# Mutating an antibody Fv against a FlbD family protein

The target was a flagellar FlbD family protein from Bacilli.

Target sequence: MIELTKLNGETFTLHAVWIEHIQAFPDTTITLTSGKKFVVLEKPEEVKARVMTFYQTASPYSTCLHPQKEESK

Starting Fv, numbered sequentially along each chain: VH: QVQLVQSGAEVKKPGASVKVSCKASGYSFLSYLMHWVRQAPGQGLEWMGYINTYRGRAKYAQNFQDRVTMTRDTSISTAYMELSRLRSDDTAVYYCARDLEEDEFGALGYWGQGTTVTVSS VL: DIVMSQSPSSLSASVGDRVTITCKSSQSLEVSSSGINDLAWYQQKPGKSPKLLIYWADKLESGVPDRFSGSGSGTDFTLTISSLQPEDFATYYCQQDYSWFTFGQGTKLEIK

Computed backbone of the complex, before any changes:
Amino acid sequence: MIELTKLNGETFTLHAVWIEHIQAFPDTTITLTSGKKFVVLEKPEEVKARVMTFYQTASPYSTCLHPQKEESK
Amino acid sequence: QVQLVQSGAEVKKPGASVKVSCKASGYSFLSYLMHWVRQAPGQGLEWMGYINTYRGRAKYAQNFQDRVTMTRDTSISTAYMELSRLRSDDTAVYYCARDLEEDEFGALGYWGQGTTVTVSS
Amino acid sequence: DIVMSQSPSSLSASVGDRVTITCKSSQSLEVSSSGINDLAWYQQKPGKSPKLLIYWADKLESGVPDRFSGSGSGTDFTLTISSLQPEDFATYYCQQDYSWFTFGQGTKLEIK
């Protein structure tokens, strides 16, 4: 789970494995594997960094695990 | 119930500016993007951009980038669209519209009644 | 930019007819992992604001009659009205939100 910020400034948590791709208009849009497009206040690079930190720290075997493959169009 | 109520019709001369308001009610104003879409007489829909109502930061379609300004006043739940250096081909109905779901960029579920802007000499 | 092309530009039909309107995008609108397509359909009657009919290509918005349906994926999409009613004479627009936000040019449905 990673922490992100809604349009209204409130925080929420999201399962990092559900992120398909991250885009920036002026606002960061995260497309989930469900098809839902969340707008978040974090910049794209900040979202990517939190996803990487999650994978690096989420398992006692984190050095042996590989992140889920993400596909973008 | 969600309502988007826009300001009244405007008549402008070429070279002037127009500022259209859109007062929102019935939902959490800061949880949704506000879009602006225009429609010239007998023509299709043209997306102009959106504003993030919490941050006040806007994104504009390329062909409006130099002339459009989108703002909001969070204390009265009102969004504004200002178009400058008006031309006769800016004559249109201007709509505000809200996304279907909070924190989403997608389909436009709710629309204002439209504001007719006429640009003539 | 993603260009949206509708066909036909206009058509005439009678009450009770089955009507199809097509929309073609210059790029795929499909989210590859979910199979969801970022396409919506709107109805607009003269002097009125547009009304959302369908989102995600095939999901019917609340309160929309089930004679309306959407289909297609990738670049080719269809709006179908199974049995045309008098209140269905309007202009119909498709719209993509896969990358930015663009509308098709519209399809005018007229009474024959």

All structures and binding effects described here were computed rather than measured.

## Candidate 1

Heavy-chain S31W replaced a CDR-H1 serine that only grazed target L7 and N8. All told, the variant was predicted to bind far more weakly, and the starting Fv remained the working design. The variant could not be placed reliably on the target, so contacts offered no explanation.

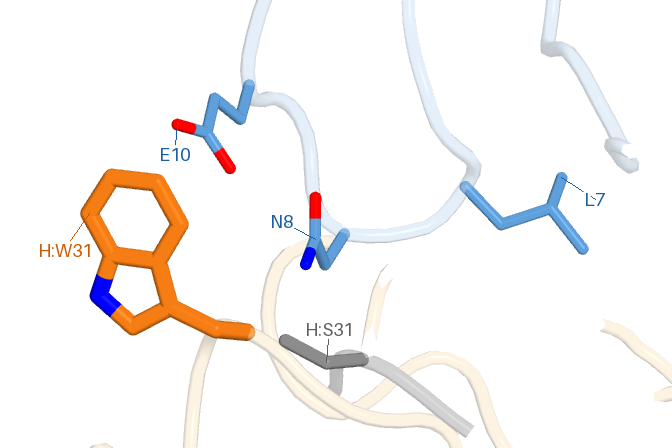
Heavy-chain S31W near target L7, N8 and E10, with the old side chain gray, the new one orange and target residues blue. Throughout, dashed lines are the polar contacts of just the one model drawn; the text follows the consensus of the predictions, so the two can differ.

## Candidate 2

Heavy-chain A58F and E104W came with light-chain V31R. A58 had no steady partner, E104 brushed target K37 and V39, and V31 rested on target T31. Against the working design, predicted binding was much weaker, and the mutations were dropped. No dependable bound structure emerged, and none of the three could be singled out.

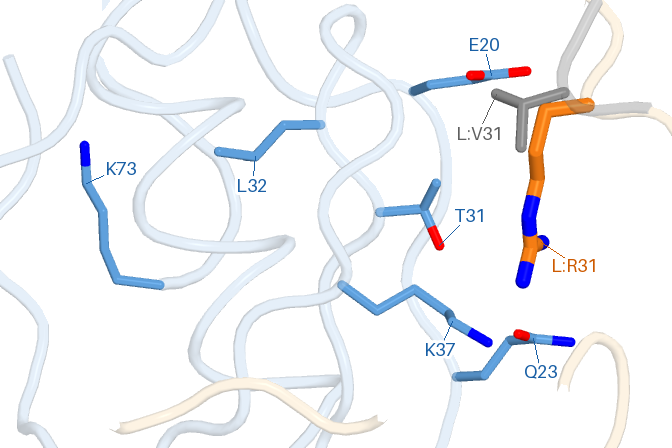
Light-chain V31R with target E20, Q23, T31, L32 and K37.

## Candidate 3

Heavy-chain N52L and D103S were combined with light-chain V31H. N52 hydrogen-bonded to target D27, and V31 touched target T31. D103, in CDR-H3, lay against target K6 and F38 and bonded to the backbone of L7 and V39. This binder was a weaker predicted hit than the working design and was set aside. Its placement was uncertain, though serine may have been too short to reach the target L7 backbone.

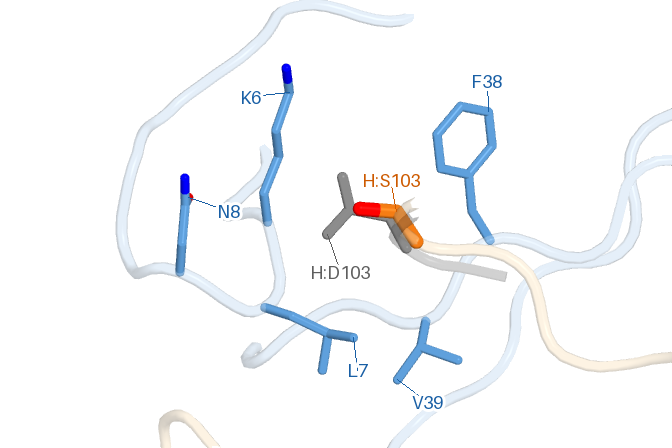
Heavy-chain D103S, overlaid on the earlier pose, with target K6, L7, F38 and V39.

## Candidate 4

Heavy-chain D103N altered the aspartate bonded to the target L7 backbone. In CDR-L1, light-chain V31H and S33L replaced the valine on target T31 and a serine that bonded to target E20 and touched T33. The set was expected to strengthen the complex and became the working design.

N103 added packing on target L7 and further bonding to the V39 backbone. H31 stayed on target T31, while L33 lay against target E20 and T33, bonding to E20 through its backbone. Heavy-chain E104 also reached target K36. Fuller packing probably helped, but the credit could not be divided.

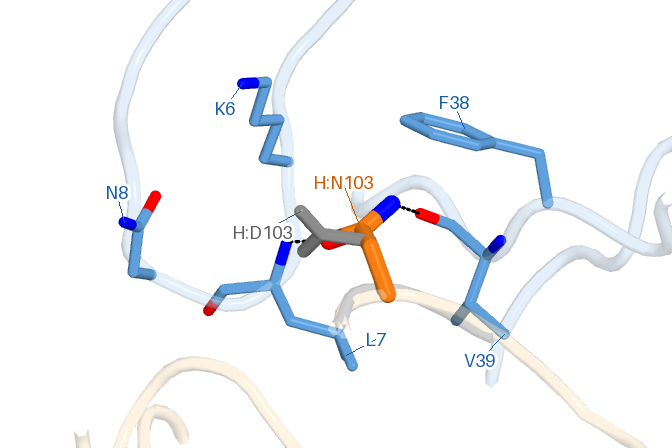
Heavy-chain D103N with target K6, L7, F38 and V39.

## Candidate 5

Heavy-chain F105I changed a CDR-H3 residue whose backbone paired with that of target K37, and light-chain I36V shortened a side chain on target G35. Overall, the variant was computed to bind more strongly, and both mutations were kept. I105 preserved the pairing and packed against target K37 and V39, while V36 stayed on G35. A compact, branched side chain may have fitted this strand better than a ring.

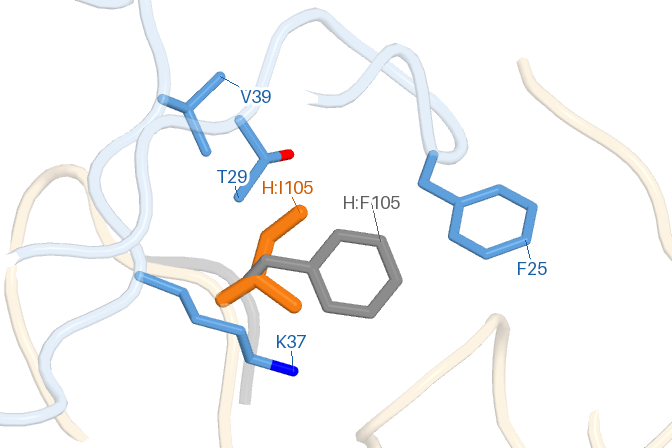
Heavy-chain F105I with target F25, T29, K37 and V39.

## Candidate 6

Heavy-chain N52I replaced a CDR-H2 asparagine that by now only skimmed target L7, D27 and L41. Compared with the working design, the variant was predicted to bind tighter and was carried forward. I52 settled against all three, while heavy-chain R57 gained a salt bridge to target D27 and heavy-chain K59 packed against that aspartate. This mutation came alone, and its benefit likely arose from giving the target leucines a nonpolar partner.

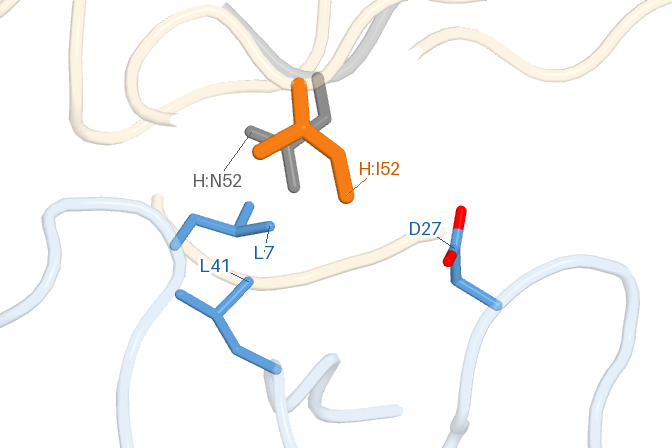
Heavy-chain N52I with target L7, D27 and L41.

## Candidate 7

Heavy-chain R55I replaced an arginine lying on target L41. Heavy-chain N103D restored aspartate where asparagine had contacted target K6, L7, F38 and V39. The resulting binder was a stronger predicted hit and became the working design.

I55 stayed on target L41, and heavy-chain I105 gained target F38. D103 gave up packing on target L7 and F38, and some packing elsewhere lapsed, including heavy-chain Y54 on L41. Isoleucine plausibly suited the target leucine better than a charged arginine, although neither mutation was tested alone.

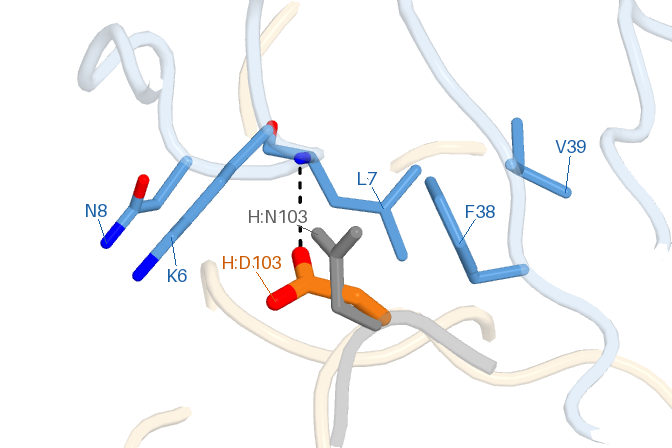
Heavy-chain N103D with target K6, L7, F38 and V39.

## Candidate 8

Heavy-chain Y32V and light-chain F101V removed rings that lightly touched the target, the first at L7 and the second at F25 and P26. The pair was expected to weaken the complex and was not kept. V32 remained marginal, V101 had no stable contact, and heavy-chain I105 lost target F38. One or both rings may have supported the binding loops.

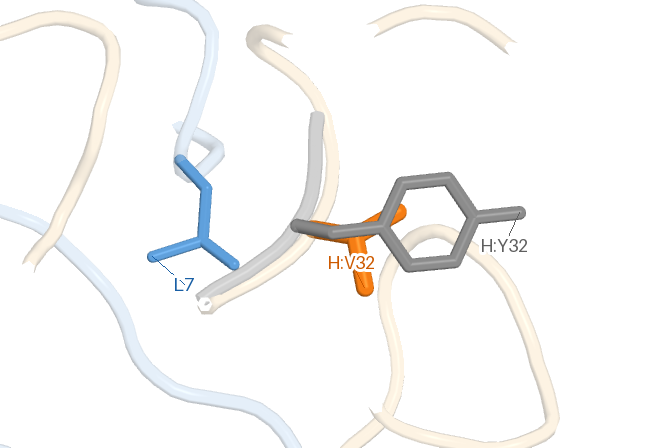
Heavy-chain Y32V with target L7.

## Candidate 9

Heavy-chain S31N changed the serine at the fringe of target L7 and N8. All told, the variant was modelled to bind about as well, so the working design stood. N31 packed against target N8 and hydrogen-bonded to it, but the backbone bond from heavy-chain L30 to N8 disappeared. The gain and loss may have cancelled.

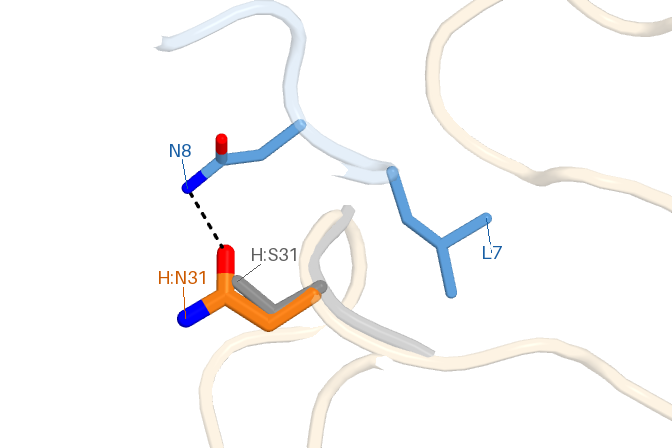
Heavy-chain S31N with target L7 and N8.

## Candidate 10

Heavy-chain D103N and E104Q turned two acids into amides. D103 touched target K6 and the backbone of L7 and V39, and E104 leaned on target K36. Variant and working design were predicted to bind about equally, and neither mutation was adopted. Both amides added packing on target F38, and Q104 also reached K37, while heavy-chain I105 lost F38. Negative charge here seemed dispensable despite the nearby target lysines.

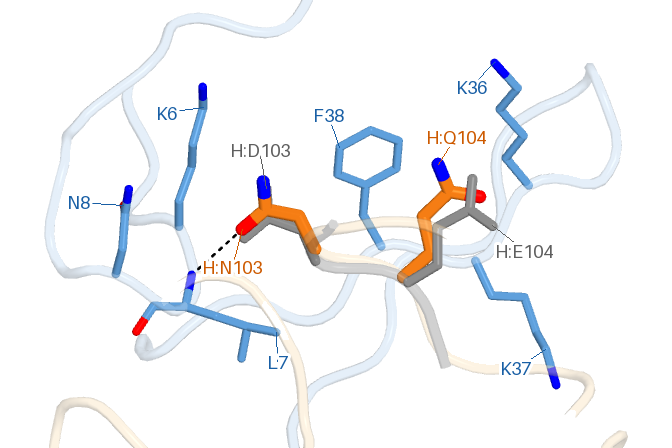
Heavy-chain D103N and E104Q with target K6, L7, K36, K37 and F38.

## Candidate 11

Heavy-chain I52N removed the isoleucine seated on target L7, D27 and L41, and heavy-chain D103N changed the aspartate beside target K6, L7 and V39. This binder was a weaker computed hit and was discarded. N103 regained packing on target L7 and F38, but N52 made only glancing contact. Since N52I had helped by itself, its reversal was the likelier cause.

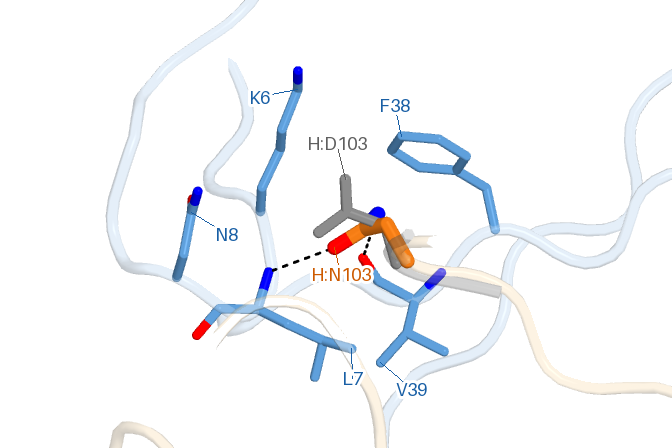
Heavy-chain D103N with target K6, L7, F38 and V39.

## Candidate 12

Light-chain S32R replaced a serine that bonded to target E20 through both side chain and backbone. It was expected to leave the strength of the complex essentially unchanged and was not retained. R32 kept only the backbone bond and formed no salt bridge, and heavy-chain L30 lost its bond to target N8. The serine hydroxyl was apparently not essential.

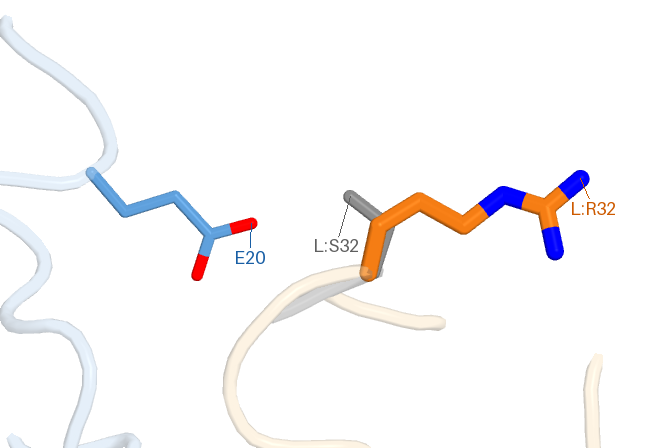
Light-chain S32R with target E20.

## Candidate 13

Heavy-chain S31Y and Y32L accompanied light-chain S34R. S31 grazed target L7 and N8, Y32 grazed L7, and light-chain S34 sat against target S34. Altogether, the variant was predicted to bind far more weakly and was dropped.

Y31 packed against target N8, L32 stayed marginal, and R34 bonded to the target S34 backbone. However, hydrogen bonds vanished from heavy-chain L30 and light-chain H31 and S32 to target N8, H21 and E20, respectively. Bulk in place of the serines may have shifted both loops.

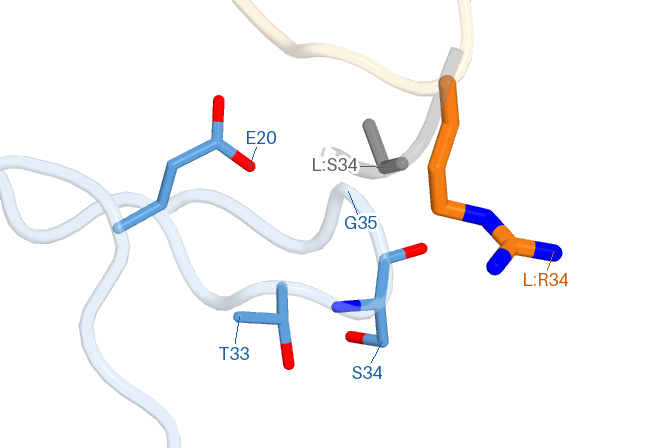
Light-chain S34R with target E20, T33, S34 and G35.

## Candidate 14

Heavy-chain I105F and light-chain L33S restored two starting residues. I105 lay along target K37, F38 and V39, and L33 against target E20 and T33. Relative to the working design, modelled binding was weaker, so neither reversion was kept. S33 retained the leucine's contacts, whereas F105 moved to target P26 and T29 and lost its backbone pairing with K37. That shift suggested the phenylalanine as the main cost.

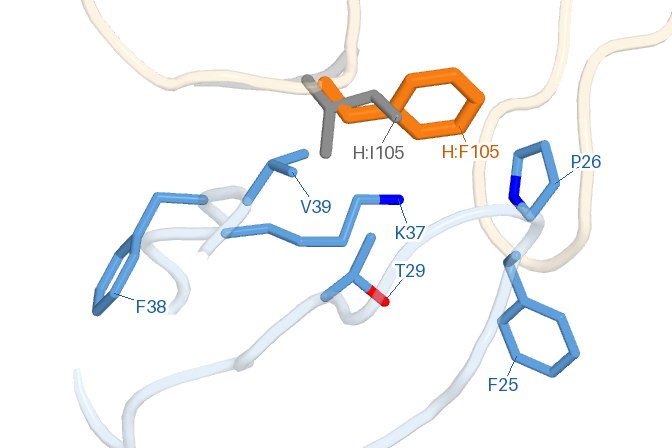
Heavy-chain I105F with target P26, T29, K37, F38 and V39.

## Candidate 15

Heavy-chain Y54F took the hydroxyl from a ring resting on target N8 and G9, and light-chain S34Q lengthened the residue on target S34. In all, the variant was computed to bind more weakly and was set aside.

F54 kept the ring's contacts, while Q34 added packing on target G35 and a bond to the T33 backbone. Heavy-chain L30 and I105 lost their backbone bonds to target N8 and K37, perhaps because the Fv sat differently on the target.

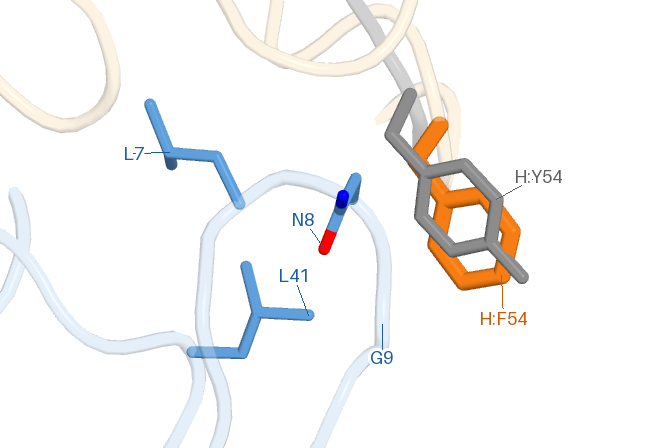
Heavy-chain Y54F with target L7, N8, G9 and L41.

## Candidate 16

Heavy-chain Y54S removed the ring on target N8 and G9, and light-chain D38Y replaced an aspartate salt-bridged to target K37. The mutations were expected to weaken the complex and were not adopted. S54 bonded to the target L7 backbone but left G9, while Y38 bonded to the target G35 backbone and packed against G35 and K37. These contacts probably could not repay the lost ring and charge pairing.

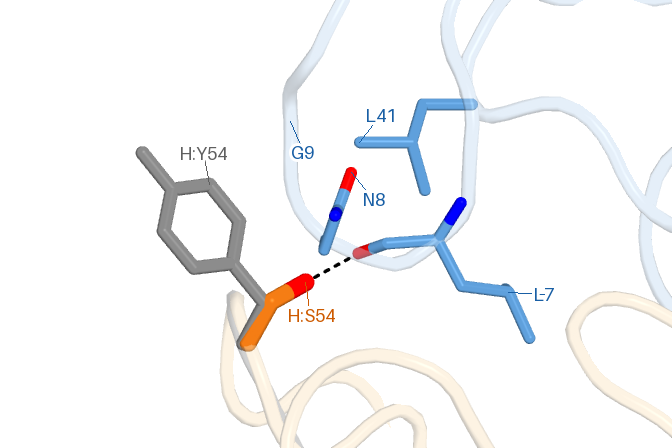
Heavy-chain Y54S with target L7, N8, G9 and L41.

## Candidate 17

Heavy-chain L33Q replaced a leucine packed against target L7, and light-chain F101R replaced the CDR-L3 ring skimming target F25 and P26. This binder was a far weaker predicted hit, and the working design stayed. Q33 only brushed target L7 and V39, and R101 found no steady partner. Polar side chains may have spoiled both the leucine contact and packing within the Fv.

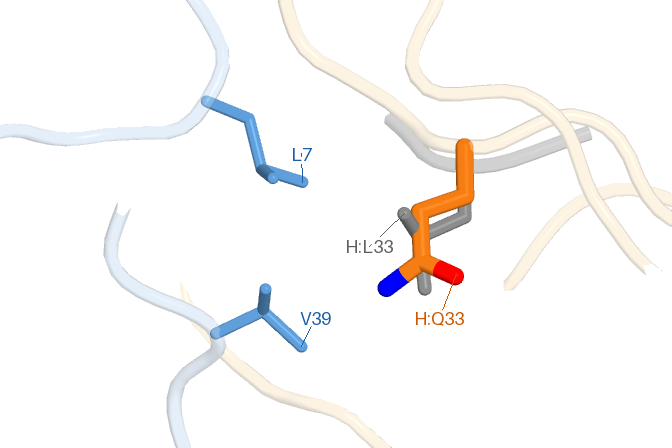
Heavy-chain L33Q with target L7 and V39.

## The final design

Candidate 7 was the best overall, with a confidently modelled interface and far stronger predicted binding than the start. It carried heavy-chain N52I, R55I and F105I and light-chain V31H, S33L and I36V.

Final sequence: VH: QVQLVQSGAEVKKPGASVKVSCKASGYSFLSYLMHWVRQAPGQGLEWMGYIITYIGRAKYAQNFQDRVTMTRDTSISTAYMELSRLRSDDTAVYYCARDLEEDEIGALGYWGQGTTVTVSS VL: DIVMSQSPSSLSASVGDRVTITCKSSQSLEHSLSGVNDLAWYQQKPGKSPKLLIYWADKLESGVPDRFSGSGSGTDFTLTISSLQPEDFATYYCQQDYSWFTFGQGTKLEIK

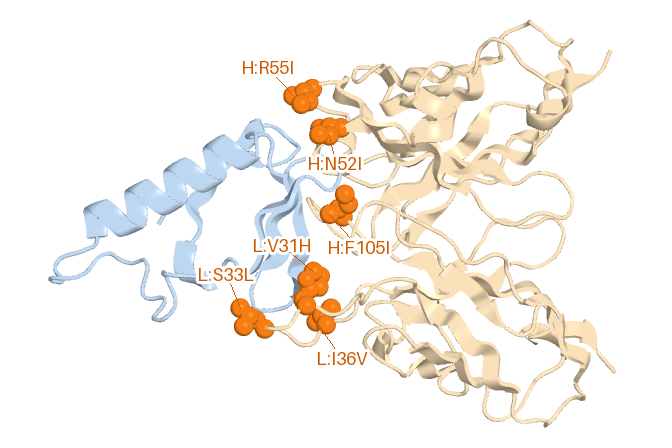
The final complex, with the target pale blue, the binder pale orange and side chains that differ from the start as orange spheres.

## What the target wanted

The predictions favored aliphatic side chains facing target L7 and L41: leucine at heavy-chain 33 and isoleucine at 52 and 55, with only I52 tested in isolation. Along the target strand from K37 to V39, they favored backbone pairing through heavy-chain I105 and either aspartate or asparagine at 103.

Around this core, the preferred design met target K37 with acidic light-chain D38 and D97, and target D27 with basic heavy-chain R57. Heavy-chain Y54 covered target N8 and G9, light-chain H31 bonded to target H21, and the backbone of light-chain 32 and 33 held target E20.

The predictions disfavored large rings at heavy-chain 31, long side chains at light-chain 34, and replacement of heavy-chain Y32, L33 or Y54 or light-chain D38 or F101, although most of that evidence came from combined mutations. New contacts generally brought no predicted gain when existing backbone bonds or salt bridges were lost in exchange.